Researcher: A tyrosine on one of the target's helices lies against two helices of a 93-residue minibinder. The target is the ACT domain of the chloroplastic protein DS12 from indica rice.

The target sequence is: LLVVETADRPGLLVDLVKIIDDINITVQSGEFDTEGLLAKAKFHVSYRGKPLIKALQQVLANSLRYFLRRP

The starting binder is: DREFARELEAIRRKAERLAREARENPGNKEEFHEKHRRLHREMLAVFNRFRRAGRLSEAEEIRALARINDIADRFFRVLRELWPEPPTSISVR

Modelled complex:
């Protein structure tokens, strides 16, 4: 389960999905909620139909951290 | 796959030069961050090109993504040294 909590912005959901797709991770299901200035995304993800091993969990978290942060 | 390794290494060298430039002439964090994002995307494009061509086994795919992450992490450590910032809240289980 991936949980992202960050400032909401236009195109955030599309950006999240694109980043996940770029690292070849599949989103099996998910929820995306906004309240005020915050967005919270919860995605069930897999790699080639399997749960993410720890190495891929780290890759996913770091990729999102790097791409979602402002310059 | 030796060609894959060579392409990633070329991008790694570009990232290392960018990090050195940032340390020597720190001026515009956003510019260096954006340049590295482009290199990071370039590494992922190489990964996906070889994956789609069937040139990587599942084990090789995982190792490649881990290497790309390590290259990116090394550069972002330089940025954090120069411009400390709090992390974004992200968790995976």
């Amino acid at each position: 389960l991936l949980v992202v909590e960050t400032a909401d912005r236009p195109g955030l959901l599309v950006d999240l999905v694109k980043i996940i797709d770029d690292i070849n991770i599949t989103v099996q299901s998910g929820e995306f909620d906004t309240e005020g200035l915050l967005a919270k995304a919860k995605f069930h993800v897999s790699y080639r139909g399997k749960p993410l091993i720890k190495a891929l969990q780290q890759v996913l978290a770091n990729s999102l951290r790097y791409f979602l942060r402002r310059p | 796959d030796r060609e894959f390794a060579r392409e990633l290494e070329a991008i790694r060298r570009k990232a290392e030069r960018l990090a050195r430039e940032a340390r020597e002439n720190p001026g515009n964090k956003e510019e260096f961050h954006e340049k590295h994002r482009r290199l990071h995307r370039e590494m992922l494009a190489v990964f996906n090109r070889f994956r789609r061509a069937g040139r990587l086994s599942e084990a090789e795919e995982i190792r490649a993504l881990a290497r790309i992450n390590d290259i990116a992490d090394r550069f972002f450590r330089v940025l954090r040294e120069l411009w400390p910032e709090p992390p974004t809240s992200i968790s995976v289980r």

How do they fit together?

Modeller: The structures and binding effects, however plausible, are all computed rather than measured. That tyrosine is target Y66. The binder's second and third helices cover it and reach across to target I23, N24 and Y47, while its terminal strand pairs with target residues L1 to E5.

Researcher: Take the binder substitutions F47A, E58W and N69M. F47 touches target N24, E58 forms a salt bridge with target K50, and N69 hydrogen-bonds to target N62. What happens?

Modeller: This candidate is predicted to bind far more weakly than the start. Its placement on the target is uncertain, so new contacts cannot explain the loss.

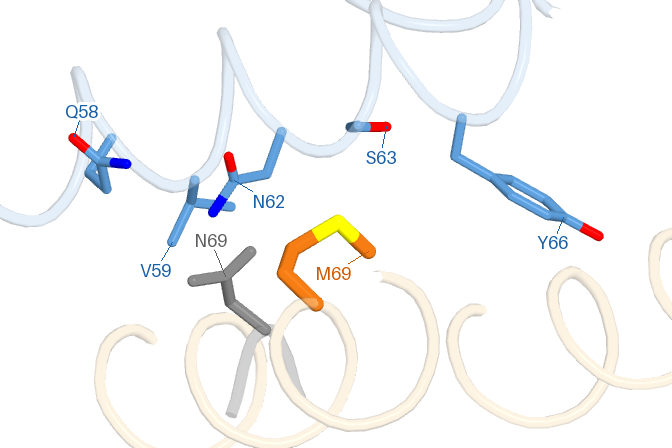
N69M near target V59, N62 and Y66, with the old side chain gray, the new one orange and target residues blue. Here and below, any dashes link polar atoms that lie close in one sampled model; only those that persist from model to model count as bonds in the text.

Researcher: What about A66I with N69D? Binder A66 only grazes target V59, while N69 lies against target V59 and N62.

Modeller: The pair is predicted to improve binding and becomes the best design so far. Binder I66 meets target A55, and D69 keeps the asparagine's contacts while adding a hydrogen bond to target Y66. Either the extra nonpolar surface or the new bond could be responsible.

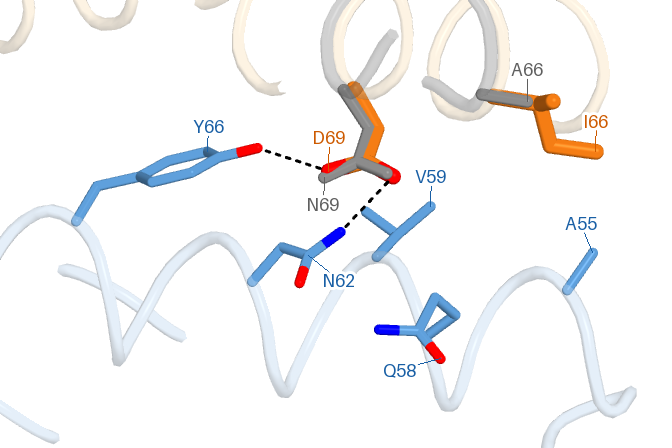
N69D and A66I beside target A55, V59, N62 and Y66.

Researcher: On that background, consider E30D, A72F and I90Y. E30 pairs with target R70, A72 touches target Y66, and I90 nestles among target V4, A61, L64 and R65.

Modeller: The combination underperforms in silico. Binder D30 pairs with target R69 instead, F72 stays on the tyrosine, and Y90 trades target A61 for L68. A backbone bond to target E5 disappears, so the bulky ring at 90 may disturb the strand.

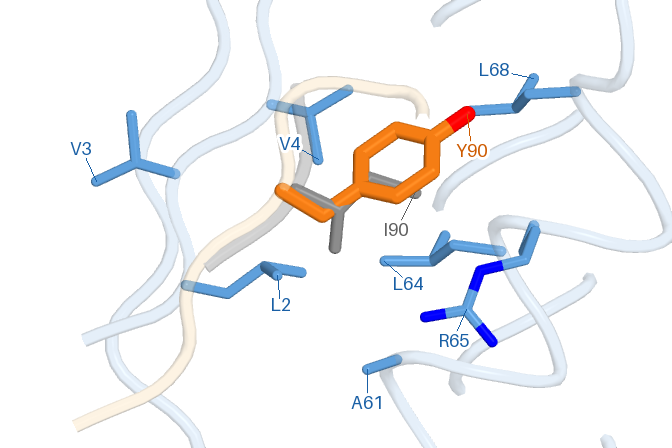
I90Y among target V4, A61, L64, R65 and L68.

Researcher: And F76M with S89P? F76 rests on target Y66 and R69, and S89 shares a backbone hydrogen bond with target E5.

Modeller: They are expected to reduce affinity. Binder M76 keeps only the tyrosine contact, and P89 hardly meets the target. Proline lacks a backbone NH and probably suits strand pairing poorly.

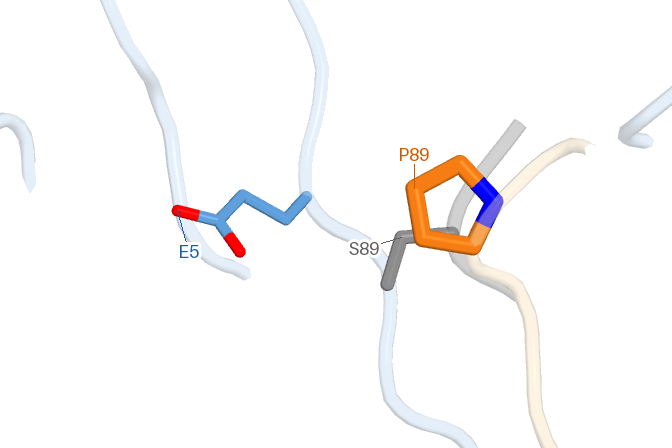
S89P opposite target E5.

Researcher: How do A72Q and I90M fare, with the alanine on target Y66 and the isoleucine between target V4 and the neighboring helix?

Modeller: That candidate is computed to be unfavorable. Both new side chains keep the same partners, so their contacts offer no clear explanation.

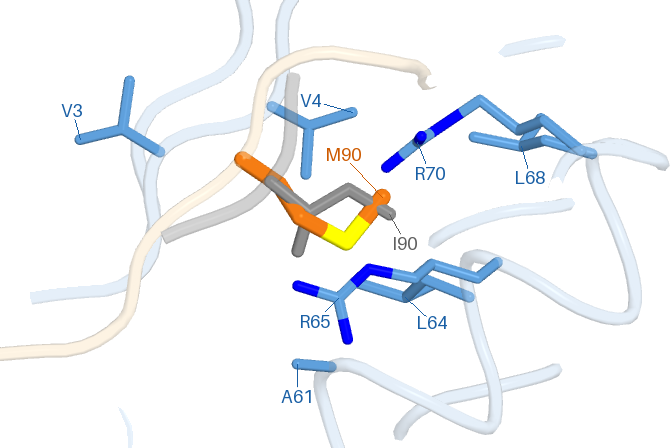
I90M near target V4, A61, L64 and R65.

Researcher: Suppose F76I and I90V shrink the side chain on target Y66 and R69 and the one by target V4 and L64.

Modeller: Together they are predicted to impair binding. Both positions retain their partners, and binder V90 gains a backbone hydrogen bond with target R65. The smaller groups may fill the space less well.

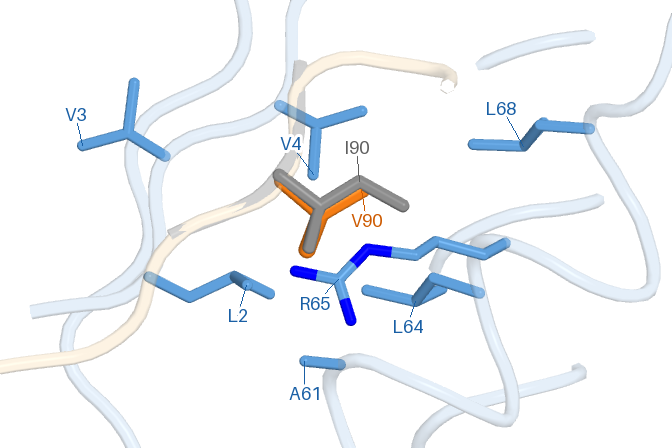
I90V surrounded by target V4, A61, L64 and R65.

Researcher: What of H33I, R41L and R80Q? H33 hydrogen-bonds to target R69, and neither binder arginine has a lasting contact.

Modeller: This candidate is predicted to bind slightly more tightly, and all three substitutions carry forward. Binder I33 lies against target R69 and P71, Q80 hydrogen-bonds to target R69, and L41 just brushes target D22. Shedding positive charge may help against a site bearing several arginines.

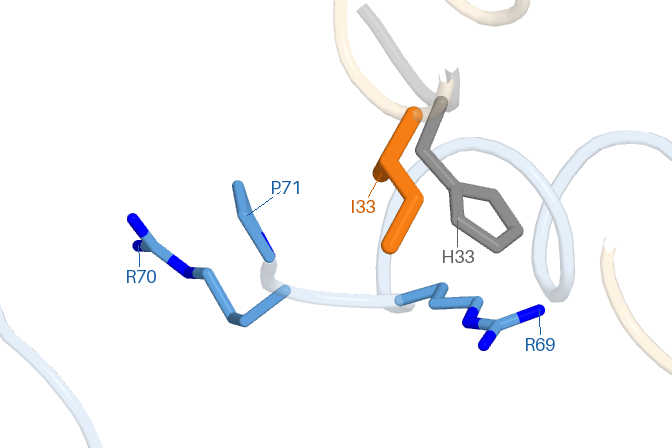
H33I alongside target R69, R70 and P71.

Researcher: Now take A72R, T88W and S89R. A72 touches target Y66, T88 skims target T6 and L68, and S89 pairs with the backbone of target E5.

Modeller: The set is computed to be strongly unfavorable. Binder R72 stays on the tyrosine, but W88 lies on target R69 and R70, and R89 on target L38. Those new partners suggest a displaced strand.

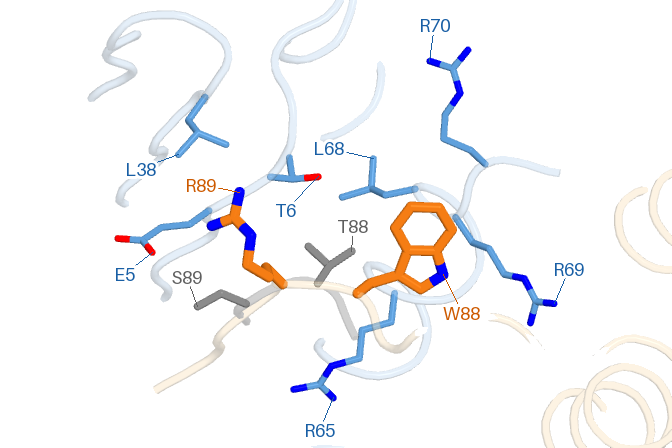
T88W and S89R with target E5, L38, R69 and R70.

Researcher: What do D73E and S91Y do? D73 has a backbone hydrogen bond with target Y66, and S91 has one with target V3.

Modeller: Predicted affinity is about unchanged, and neither is kept. Both bonds persist, binder E73 adds another to target Y66, and Y91 leans on target V3. Contacts lost elsewhere may offset these gains.

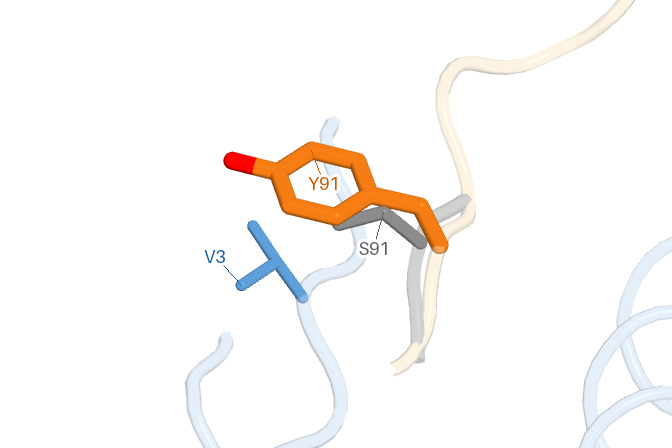
S91Y next to target V3.

Researcher: And E61T with L65Y? E61 hydrogen-bonds to target Y47 and pairs with target R48, while L65 sits against target I23, Y47 and L56.

Modeller: They are expected to reduce affinity greatly. Binder T61 loses both polar links, although Y65 hydrogen-bonds to target N24 and the backbone of target I23. Those bonds may not repay a lost salt bridge and a larger, more polar group in a hydrophobic patch.

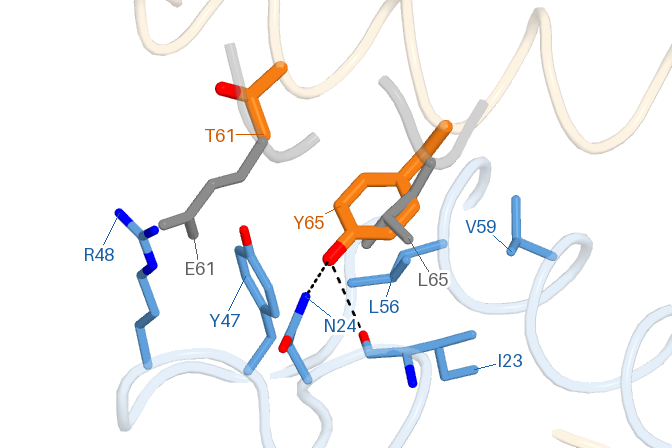
L65Y and E61T near target I23, N24, Y47, R48 and L56.

Researcher: How about H36F and F47W, where the histidine touches target Y66 and the phenylalanine target N24?

Modeller: This candidate underperforms in silico by a wide margin. Binder F36 has no stable partner, and W47 spreads over target I23 and N24. Binder L65 loses target Y47 and L56, which hints that the larger ring crowds this patch.

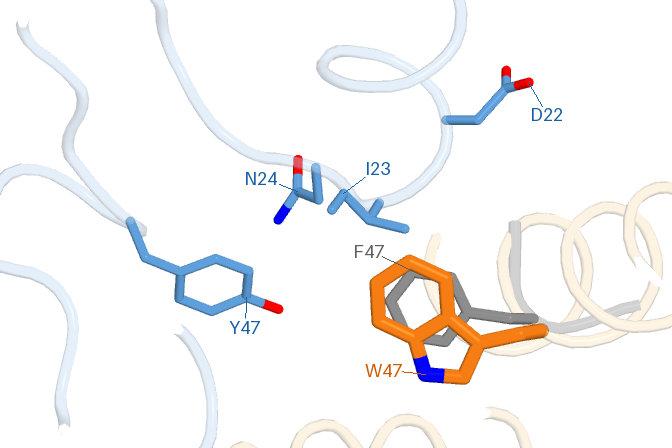
F47W beside target D22, I23, N24 and Y47.

Researcher: Consider I66Y and T88V. Binder I66 rests on target A55, and T88 makes only glancing contact around target T6.

Modeller: The pair is predicted to impair binding severely. Binder V88 reaches target T6, but the new tyrosine scarcely touches the target, and binder L44 and F47 lose target I23 and N24. The ring may be too large for the helices to seat properly.

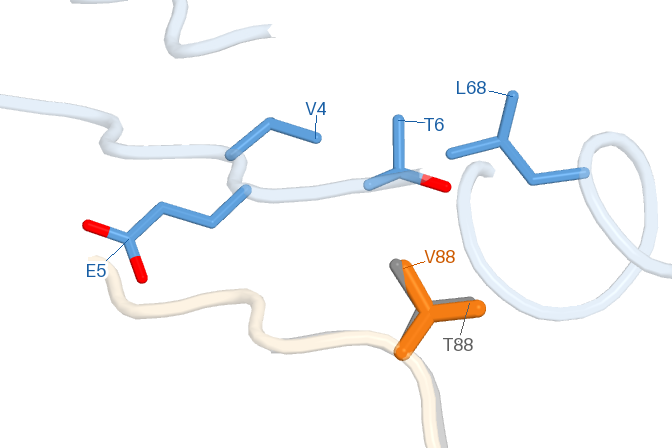
T88V near target V4, E5, T6 and L68.

Researcher: What follows from E30R and T88P? E30 now touches target P71, and T88 lies loosely by target L68.

Modeller: They are expected to enhance affinity slightly, giving a new best design so far. Binder R30 keeps target P71, and P88 settles against target L68. Proline may steady the loop leading into the strand, though its effect is not isolated.

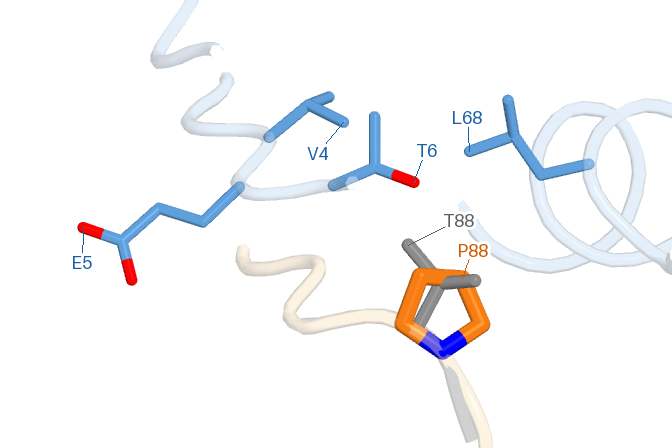
T88P near target V4, E5, T6 and L68.

Researcher: And H36Y with V92L? H36 contacts target Y66, and V92 contacts target Q57 and L60.

Modeller: That candidate is predicted to bind more weakly. Binder Y36 stays on the tyrosine, while L92 exchanges target L60 for L2. Binder D69 loses a backbone bond with target Y66, so the larger side chains may shift the fit.

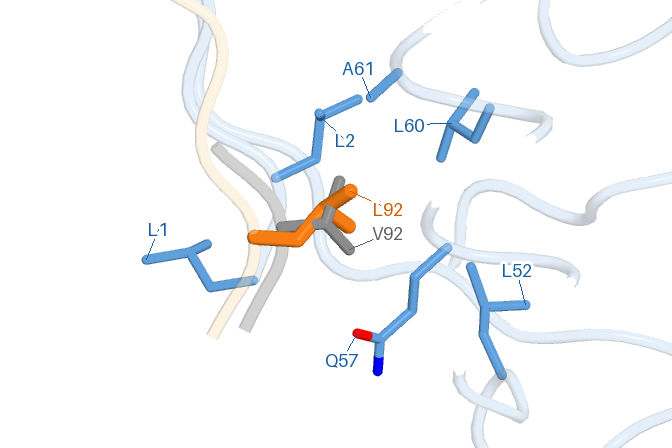
V92L among target L2, Q57 and L60.

Researcher: What about A72M and F76M? Both old residues touch target Y66, and F76 also reaches target R69.

Modeller: The pair is computed to be roughly neutral and is not retained. Both methionines contact the tyrosine, and binder D73 gains a salt bridge with target R65. A ring at binder position 76 seems dispensable in this combination.

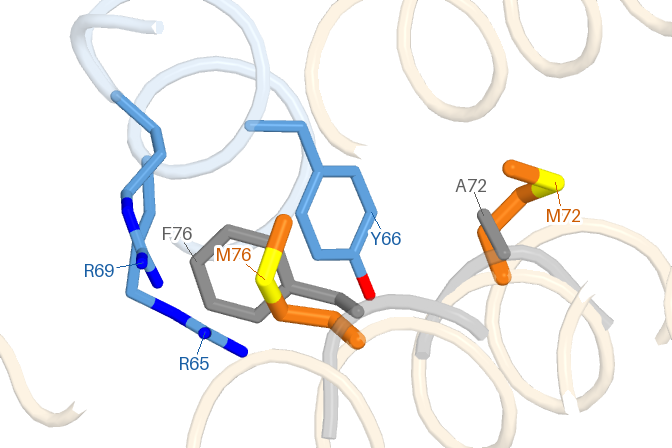
F76M and A72M with target R65, Y66 and R69.

Researcher: Suppose I66V and P88T replace the residues lying on target A55 and L68.

Modeller: Predicted binding hardly changes, so the best design so far stands. Binder V66 and T88 only skim the target, suggesting that neither original contact is essential.

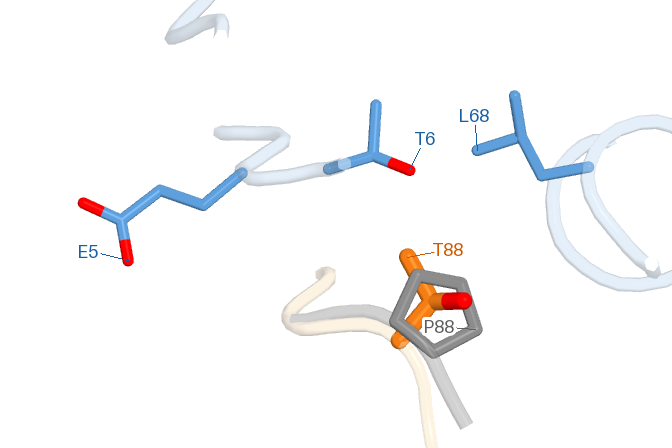
P88T beside target E5, T6 and L68.

Researcher: How do F76L, Q80N and S89P compare? F76 touches target Y66 and R69, Q80 bonds to that arginine, and S89 pairs with target E5.

Modeller: This candidate is predicted to bind much more weakly. Binder N80 and P89 keep hydrogen bonds to the same partners, but L76 and I33 both lose target R69. Looser packing there, along with a proline in the strand, may account for it.

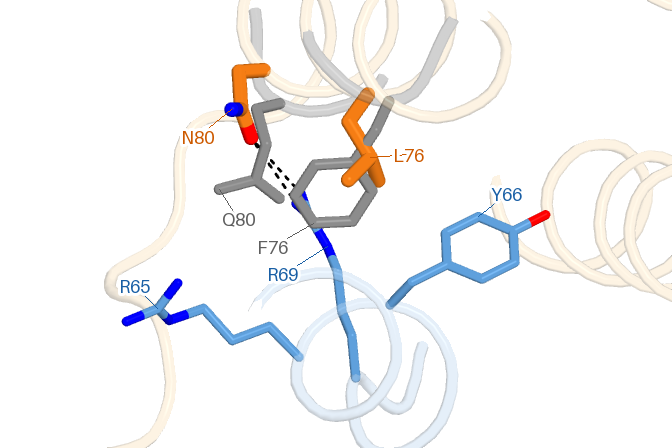
F76L and Q80N near target R65, Y66 and R69.

Researcher: And E34L with S89D? E34 has no persistent contact, and S89 has its backbone bond to target E5.

Modeller: The pair outperforms the best design so far in silico and is kept. Binder L34 joins the packing on target P71. Binder D89 preserves the backbone bond, despite bringing a like charge near target E5. The leucine contact is a plausible cause, but the two effects cannot be separated.

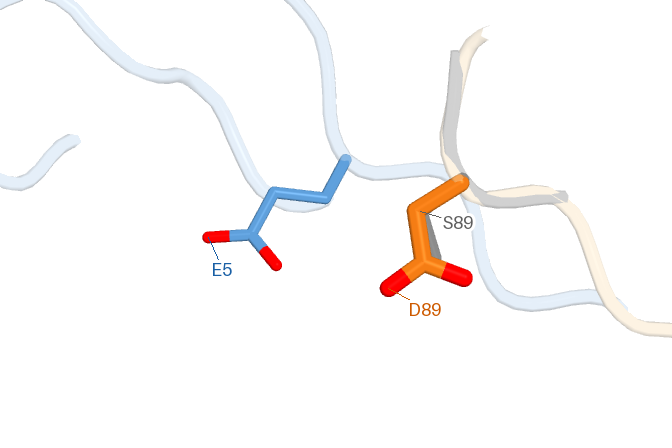
S89D opposite target E5.

Researcher: Which design ranks highest overall?

Modeller: That one, which carries E30R, H33I, E34L, R41L, A66I, N69D, R80Q, T88P and S89D. It has a confidently modelled interface and is predicted to bind far more tightly than the start.

Its sequence is: DREFARELEAIRRKAERLAREARENPGNKREFILKHRRLHLEMLAVFNRFRRAGRLSEAEEIRALIRIDDIADRFFRVLQELWPEPPPDISVR

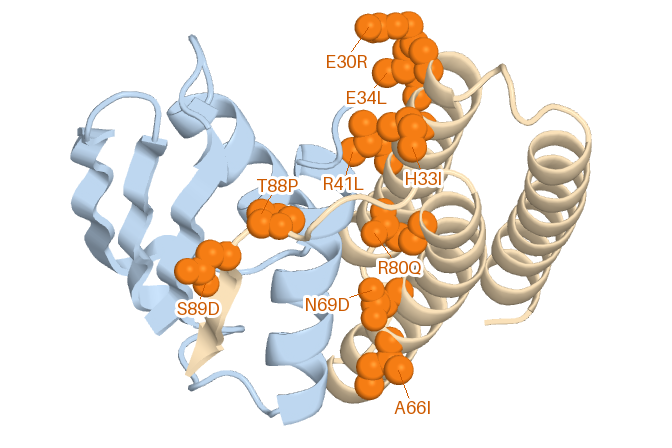
The whole final complex, with the target pale blue, the binder pale orange and side chains that differ from the start as orange spheres.

Researcher: What does this target want from a binder?

Modeller: Substitutions always come in groups here, so single-position preferences are inferences. The predictions favor surrounding target Y66 with binder H36, a hydrogen-bond acceptor such as D69, and nonpolar side chains at 72 and 76. Around target R69 and P71, they favor aliphatic residues at binder 33 and 34 and a neutral amide at 80.

Near target I23, N24 and Y47, they favor keeping binder F47, L65 and the salt-bridging E61, with isoleucine or valine at binder 66 facing target A55. The binder strand does best with its backbone pairing intact, isoleucine at 90 and valine at 92.

The predictions argue against bulkier rings at binder 36, 47, 65, 66 and 90, and against proline or arginine at 89, although proline is accommodated one position earlier, in the loop.